# A nanobody against proteasome assembly chaperone 3

A phenylalanine sat on a helix at this site, one turn from a lysine and near the leucines and isoleucines of a second helix. The target was proteasome assembly chaperone 3 from Candidatus Lokiarchaeota archaeon, possibly one domain of it. All structures and binding effects here were computed, not measured, and may be mistaken.

Target: MKAIIERSKQLDKIKIHISIFTLHKSYLVLISDQETMGIGNVTLGIPPSIEGMKVSAATHQLFGVQQKILSNIIVEKISSFFNAPVLLLLFLKSISDDQEISKPLILFLNEILIDIPKNGNI

Starting nanobody: QVQLVETGGGLVQPGGSLKLSCAASGSTSGISEMGWYRQAPGKQRELVATMFGGEPMISEDSVKGRFTISRDNAKNTVYLQMNSLKPEDTAVYYCNAFVRRPGGTFYWGQGTQVTVSS

Backbone model:
Amino acid sequence: MKAIIERSKQLDKIKIHISIFTLHKSYLVLISDQETMGIGNVTLGIPPSIEGMKVSAATHQLFGVQQKILSNIIVEKISSFFNAPVLLLLFLKSISDDQEISKPLILFLNEILIDIPKNGNI
Amino acid sequence: QVQLVETGGGLVQPGGSLKLSCAASGSTSGISEMGWYRQAPGKQRELVATMFGGEPMISEDSVKGRFTISRDNAKNTVYLQMNSLKPEDTAVYYCNAFVRRPGGTFYWGQGTQVTVSS
């Protein structure tokens, strides 16, 4: 398991950590507002096409009831960006208003994704 | 394929205003985000503002209250209104778009120079 990104950013009162790991033709993404990573919400993103096979694009909530909308938005974006399956663990404990953090978090994610080469390392 | 073309850059005195435009053409139906980044000489590129699903977001501190982003949905065009310009706003301003189609991708314009000098 190989880490390609480990970034943190202070978003108002909350420090967000994002880590992206490569798996075999897929990715594991960890997002937390805590120094220690937990399970949190677990969501699987599947892009509409994998290795020349047509599949239905989907997001699947596997565990957790909080942050469902945010998790779906994040995993769909990352799976679309990599054109690969993505497993997302979103572990947020200090956030009291999902609406307030979602946009700054998406923008932080965009900064990270823009910096990732899409050439052939996966 | 999406092409982004920026216009409206130029030389302006401190305290002045400029309005940047970014027109998207090509396969524009998949665009879900459009916005502006800037890069000053010797600096890292930074987010200025973006339209996210029709909602404006301003990257903060140094431009808050001075810059406004807007979109003309019919023209697939975003605008950056820049007021009270300062020398530190001098940079190349790039339009950026995220297209959600399979194999989601960021597209960039070629940039427009904004120079603020007395």

Numbering is sequential along each chain, not an antibody scheme. Every swap was in the binder.

## Trial 1: R100A and R101I

R100A and R101I in CDR3 were predicted to weaken binding. Alanine gave up R100's salt bridge to target E76 and backbone hydrogen bond to S80. I101 only grazed S80, where R101 had made no lasting contact. Neither swap could be blamed individually.

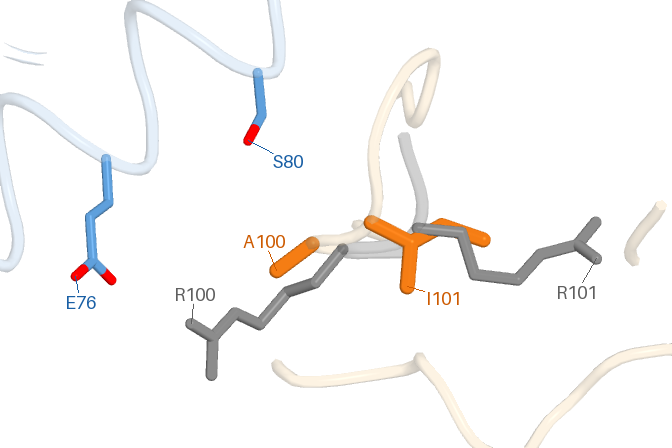
R100A and R101I near target E76 and S80, with old side chains gray, new ones orange and target residues blue. These views use one predicted model apiece and draw its polar contacts as dashes; some don't hold up in repeat predictions, and the text doesn't count them.

## Trial 2: R100Q

R100Q alone left predicted binding about level. Neutral glutamine merely brushed target E76, K77 and S80, losing the arginine's salt bridge and hydrogen bond. That charge pair therefore seemed dispensable.

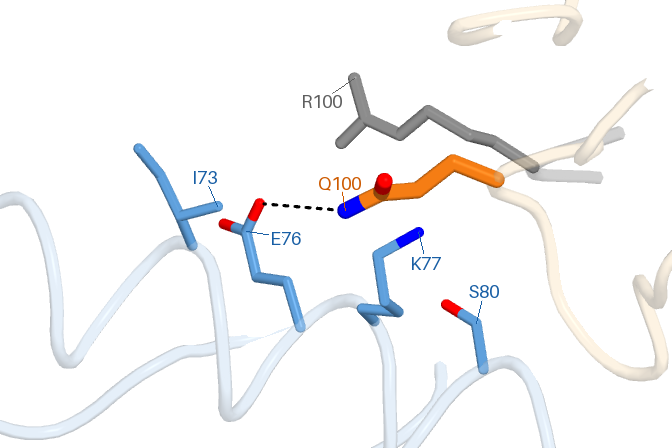
R100Q near target I73, E76, K77 and S80.

## Trial 3: E55D and F98W

With E55D in CDR2 and F98W in CDR3, the modelled interface improved. The shorter acid kept its salt bridge to target K103. Tryptophan lay against K77, as phenylalanine had, and also reached F81. Binder F52 gained contact with target K103 and L107, although two backbone hydrogen bonds to S80 disappeared. The larger ring was a plausible, unisolated cause, and both swaps were carried forward.

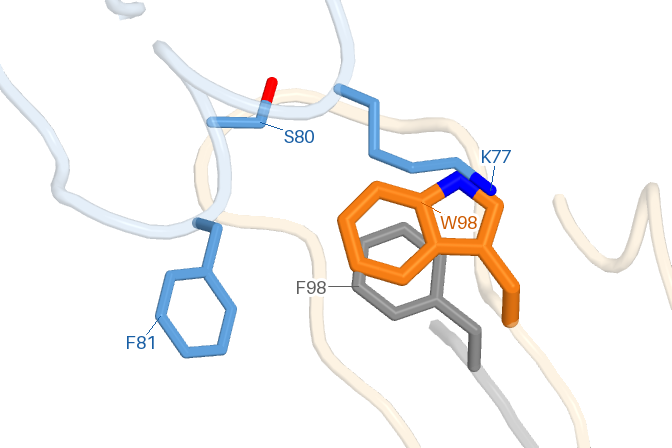
F98W near target K77, S80 and F81.

## Trial 4: W98P

W98P gave a much poorer predicted binder, with no reliable placement on the target. Proline removed the ring that had covered target K77 and F81, and its constrained backbone may also have distorted CDR3.

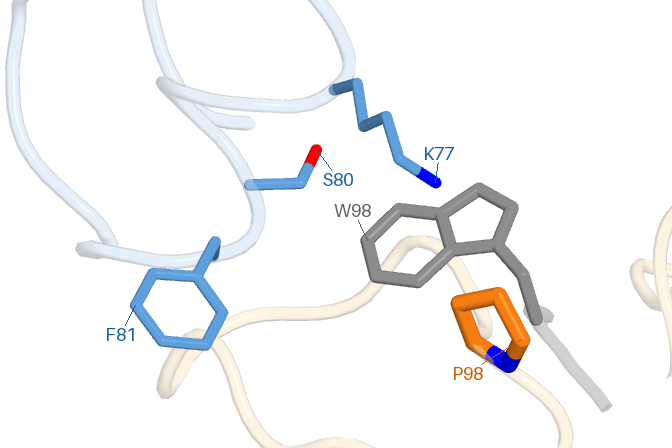
W98P near target K77, S80 and F81.

## Trial 5: G104D

G104D in CDR3 made little difference to the prediction. Aspartate formed a salt bridge with target K118, which glycine had only skimmed. Meanwhile binder W98 traded K77 for N110, L113 and I114, and binder F106 lost N110 and L113. Gains and losses may have cancelled, so glycine stayed.

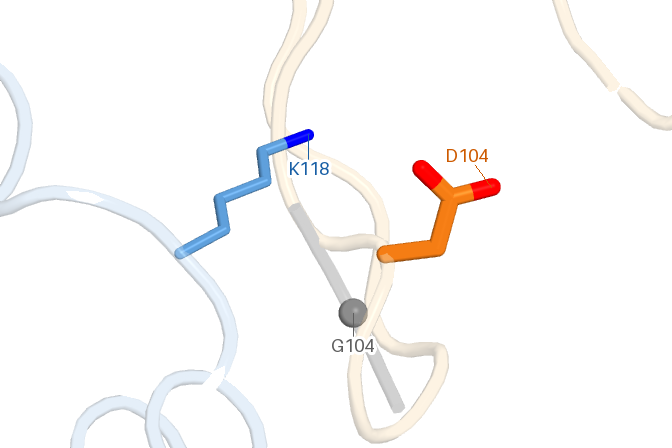
G104D near target K118, with the old binder laid onto the new pose.

## Trial 6: M57K and R101I

M57K in CDR2, together with R101I, came out far behind in the prediction, and no dependable complex emerged. M57 had rested against target K103, P104 and L107, while R101 had scarcely met S80. A positive charge beside a lysine and a nonpolar patch may have been costly, but the swaps were not separated.

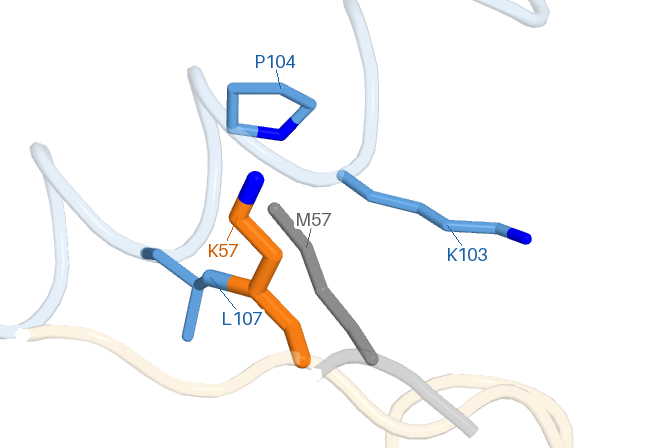
M57K near target K103, P104 and L107.

## Trial 7: T105R

T105R in CDR3 was predicted to strengthen binding and joined the best design so far. Threonine had lightly touched target K118, and arginine was just as marginal against N121. These contacts did not explain the gain.

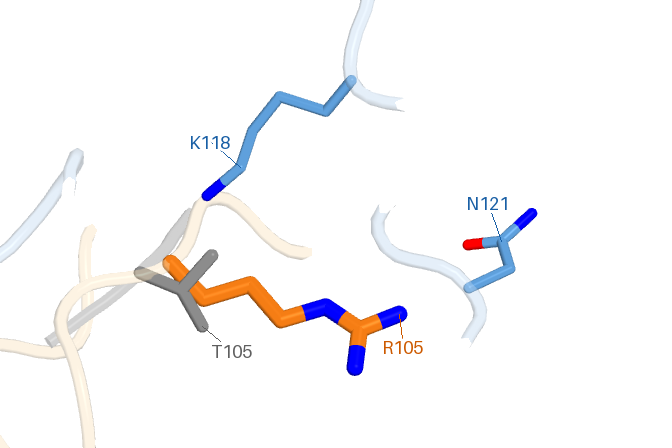
T105R near target K118 and N121.

## Trial 8: F52L, R100Y and G104W

The modelled interface deteriorated sharply with F52L in CDR2 plus R100Y and G104W. L52 retained contact with target K103, I106 and L107, adding a backbone hydrogen bond to K103. Y100 replaced the E76 salt bridge with a hydrogen bond, and W104 pressed against E76 and K77.

The binder moved, separating its W98 from target F81 and its F106 from N110 and L113. Bulk at 104 may have displaced it, though three swaps left the cause uncertain.

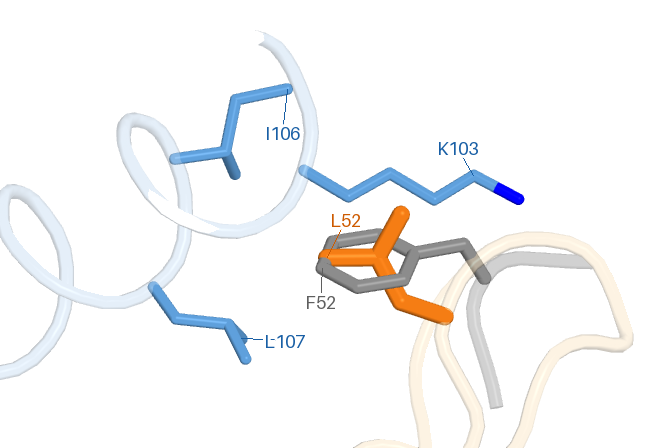
F52L near target K103, I106 and L107.

## Trial 9: T50E, R100K and F106R

T50E in CDR2, with R100K and F106R in CDR3, was predicted to weaken binding greatly. E50 loosened the contact with target L107, and K100 lost the E76 salt bridge. Binder F106 had nestled among target F81, N110, L113 and I114. Arginine hydrogen-bonded to N110 but brought its positive charge close to K77, and the binder settled differently. Putting charges at two largely nonpolar contacts probably contributed.

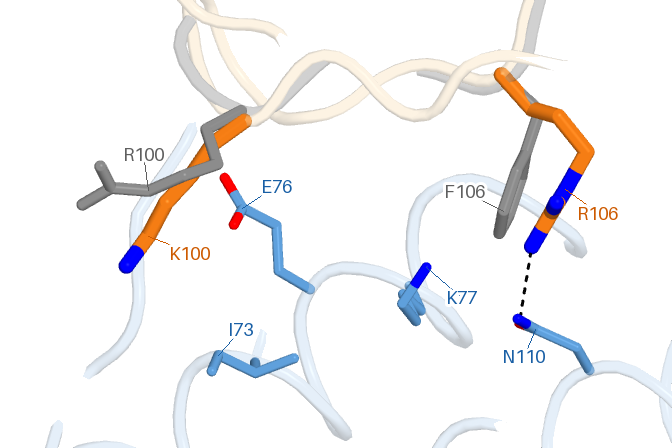
F106R and R100K near target I73, E76, K77 and N110, with the old binder laid onto the new pose.

## Trial 10: F52Y, M57W and F106H

F52Y, M57W and F106H produced a far poorer predicted binder that could not be placed with confidence. Binder F52 and M57 had both covered target L107, where a hydroxyl and a larger ring may have fitted badly. Histidine also offered a smaller, more polar ring to target F81, L113 and I114. Any of the three could have mattered.

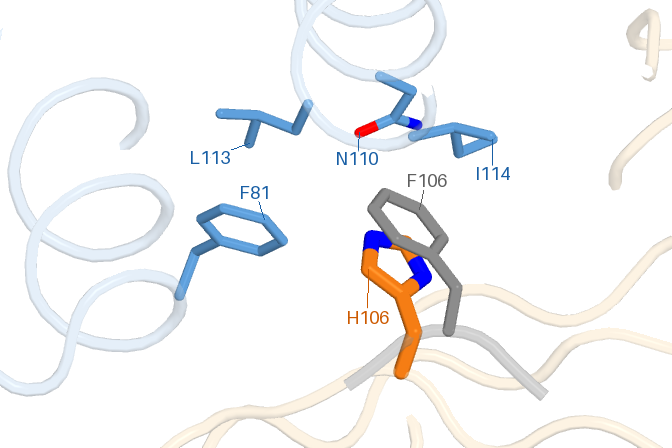
F106H near target F81, N110, L113 and I114.

## Trial 11: G104L

G104L alone fell far behind in the prediction. Glycine had made a backbone-to-backbone hydrogen bond with target S80. Leucine still bonded to S80 but leaned into E76 and K77, and the binder shifted, pulling its F106 off N110 and L113. This echoed G104W. Since aspartate had been tolerated, the trouble seemed to be nonpolar bulk rather than loss of glycine itself.

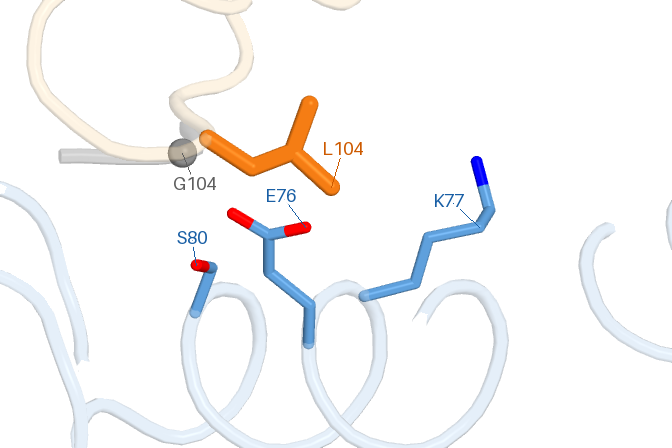
G104L near target E76, K77 and S80, with the old binder laid onto the new pose.

## Trial 12: F106L

With F106L, the modelled interface deteriorated severely. Leucine only grazed target F81 and I114 and lost N110 and L113. The binder changed position, and its G104 lost the backbone bond to S80. Hydrophobicity alone was apparently insufficient where a broad, flat ring had bridged the two helices.

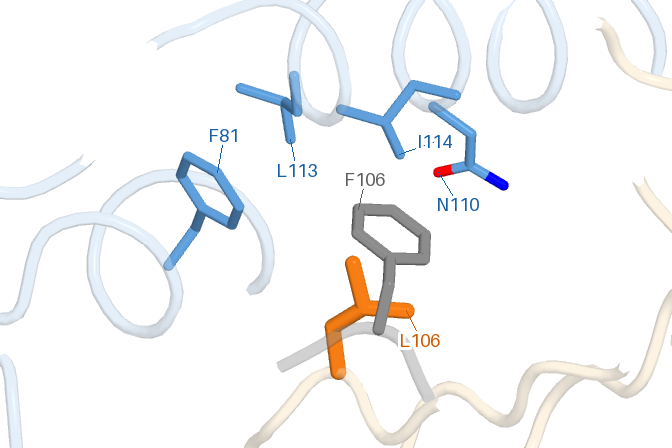
F106L near target F81, N110, L113 and I114.

## Trial 13: F52L, R101F and G103R

F52L, R101F and G103R came out ahead in the prediction, and all were carried forward. L52 preserved contact with target K103, I106 and L107. F101 lay along target loop residues K54, V55 and S56, where arginine had found no stable partner. Binder R103 met N83, whereas glycine had only brushed S80.

Binder R100 also gained a hydrogen bond to S56 and P102 reached G52, while T50 lost L107 and M57 lost P104. The wider CDR3 footprint probably helped, but no swap was isolated.

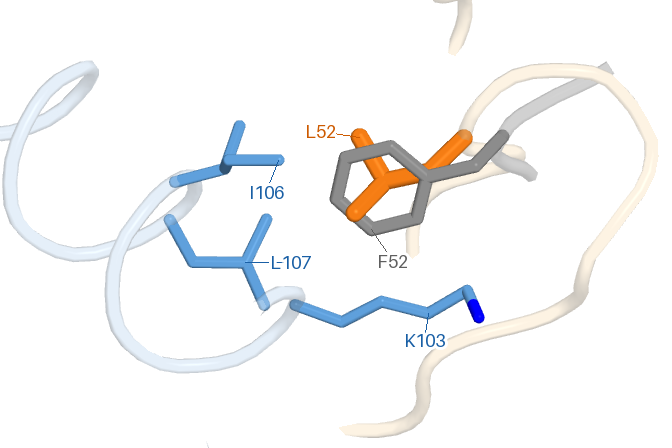
F52L near target K103, I106 and L107.

## Trial 14: F101D

F101D was predicted to weaken binding substantially. Aspartate kept none of the ring's contacts with target K54, V55 and S56, despite the lysine's opposite charge. Binder R100 lost S56, and P102 exchanged G52 for P48. The ring seemed to anchor this stretch of CDR3.

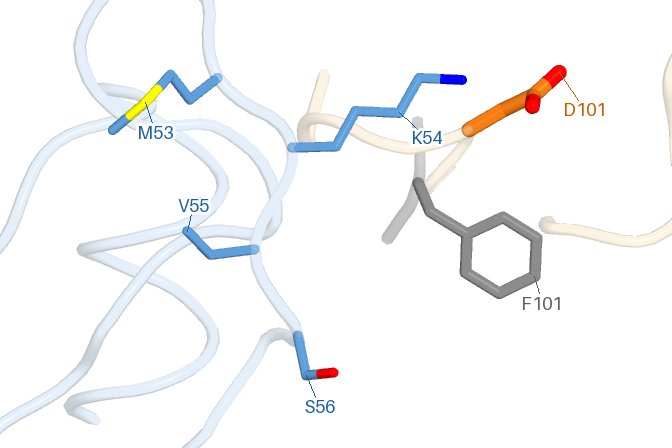
F101D near target M53, K54, V55 and S56.

## Trial 15: E33D

E33D in CDR1 left the prediction essentially unchanged and was not kept. The shorter acid retained the salt bridge to target K77 but dropped the hydrogen bond to N110, suggesting that bond contributed little.

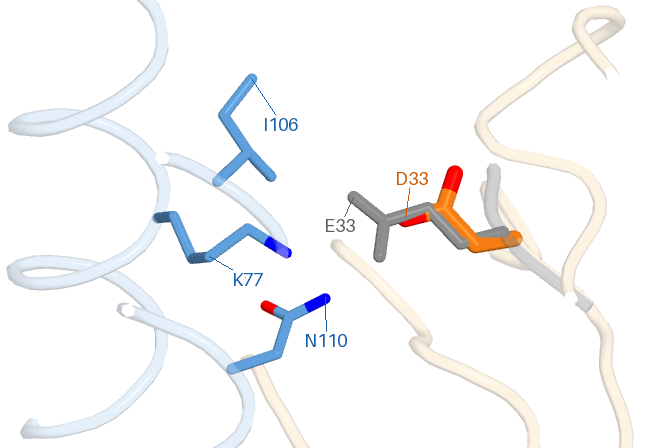
E33D near target K77, I106 and N110.

## Trial 16: E33W, R103K and G104W

E33W, R103K and G104W made a much poorer predicted binder, without a trustworthy bound arrangement. The swaps removed the acid paired with target K77, shortened the side chain that had met N83, and put bulk beside S80. The result fitted earlier losses with large residues at 104 without singling that swap out.

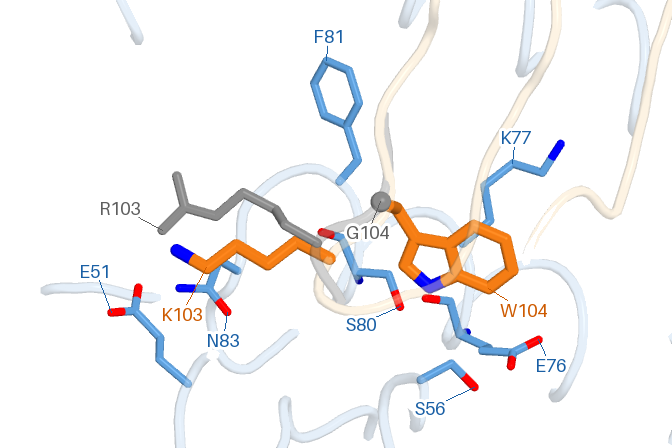
G104W and R103K near target E51, S56, E76, K77, S80, F81 and N83, with the variant laid onto the earlier design's pose.

## What this target wants

The best design came from trial 13 and carried F52L, E55D, F98W, R101F, G103R and T105R. It was a far better predicted binder than the start, with a confidently modelled interface.

Final nanobody: QVQLVETGGGLVQPGGSLKLSCAASGSTSGISEMGWYRQAPGKQRELVATMLGGDPMISEDSVKGRFTISRDNAKNTVYLQMNSLKPEDTAVYYCNAWVRFPRGRFYWGQGTQVTVSS

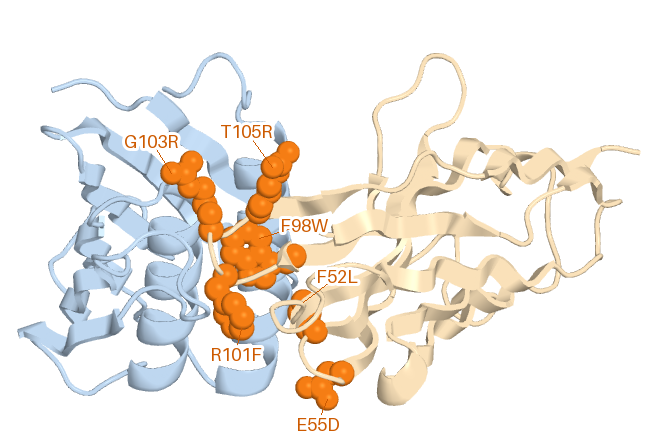
The final complex, with the target pale blue, the binder pale orange and side chains that differ from the start as orange spheres.

The predictions favored three aromatic residues in CDR3: W98 against target K77 and F81, F106 across F81, N110, L113 and I114, and F101 along the K54–S56 loop. Nonpolar binder residues L47, L52 and M57 covered target L107, while framework Y37 and W108 met I114.

Acids of either length served at binder positions 33 and 55, facing target K77 and K103. Binder R45 paired with D115 and R100 with E76, although glutamine had been tolerated at 100. Arginine at 105 was favored for unclear reasons, and glycine at 104 bonded to the S80 backbone.

The predictions argued against replacing the three aromatic residues with smaller ones and against nonpolar bulk at 104. Less certainly, because the swaps came in groups, they disfavored new charges beside target L107.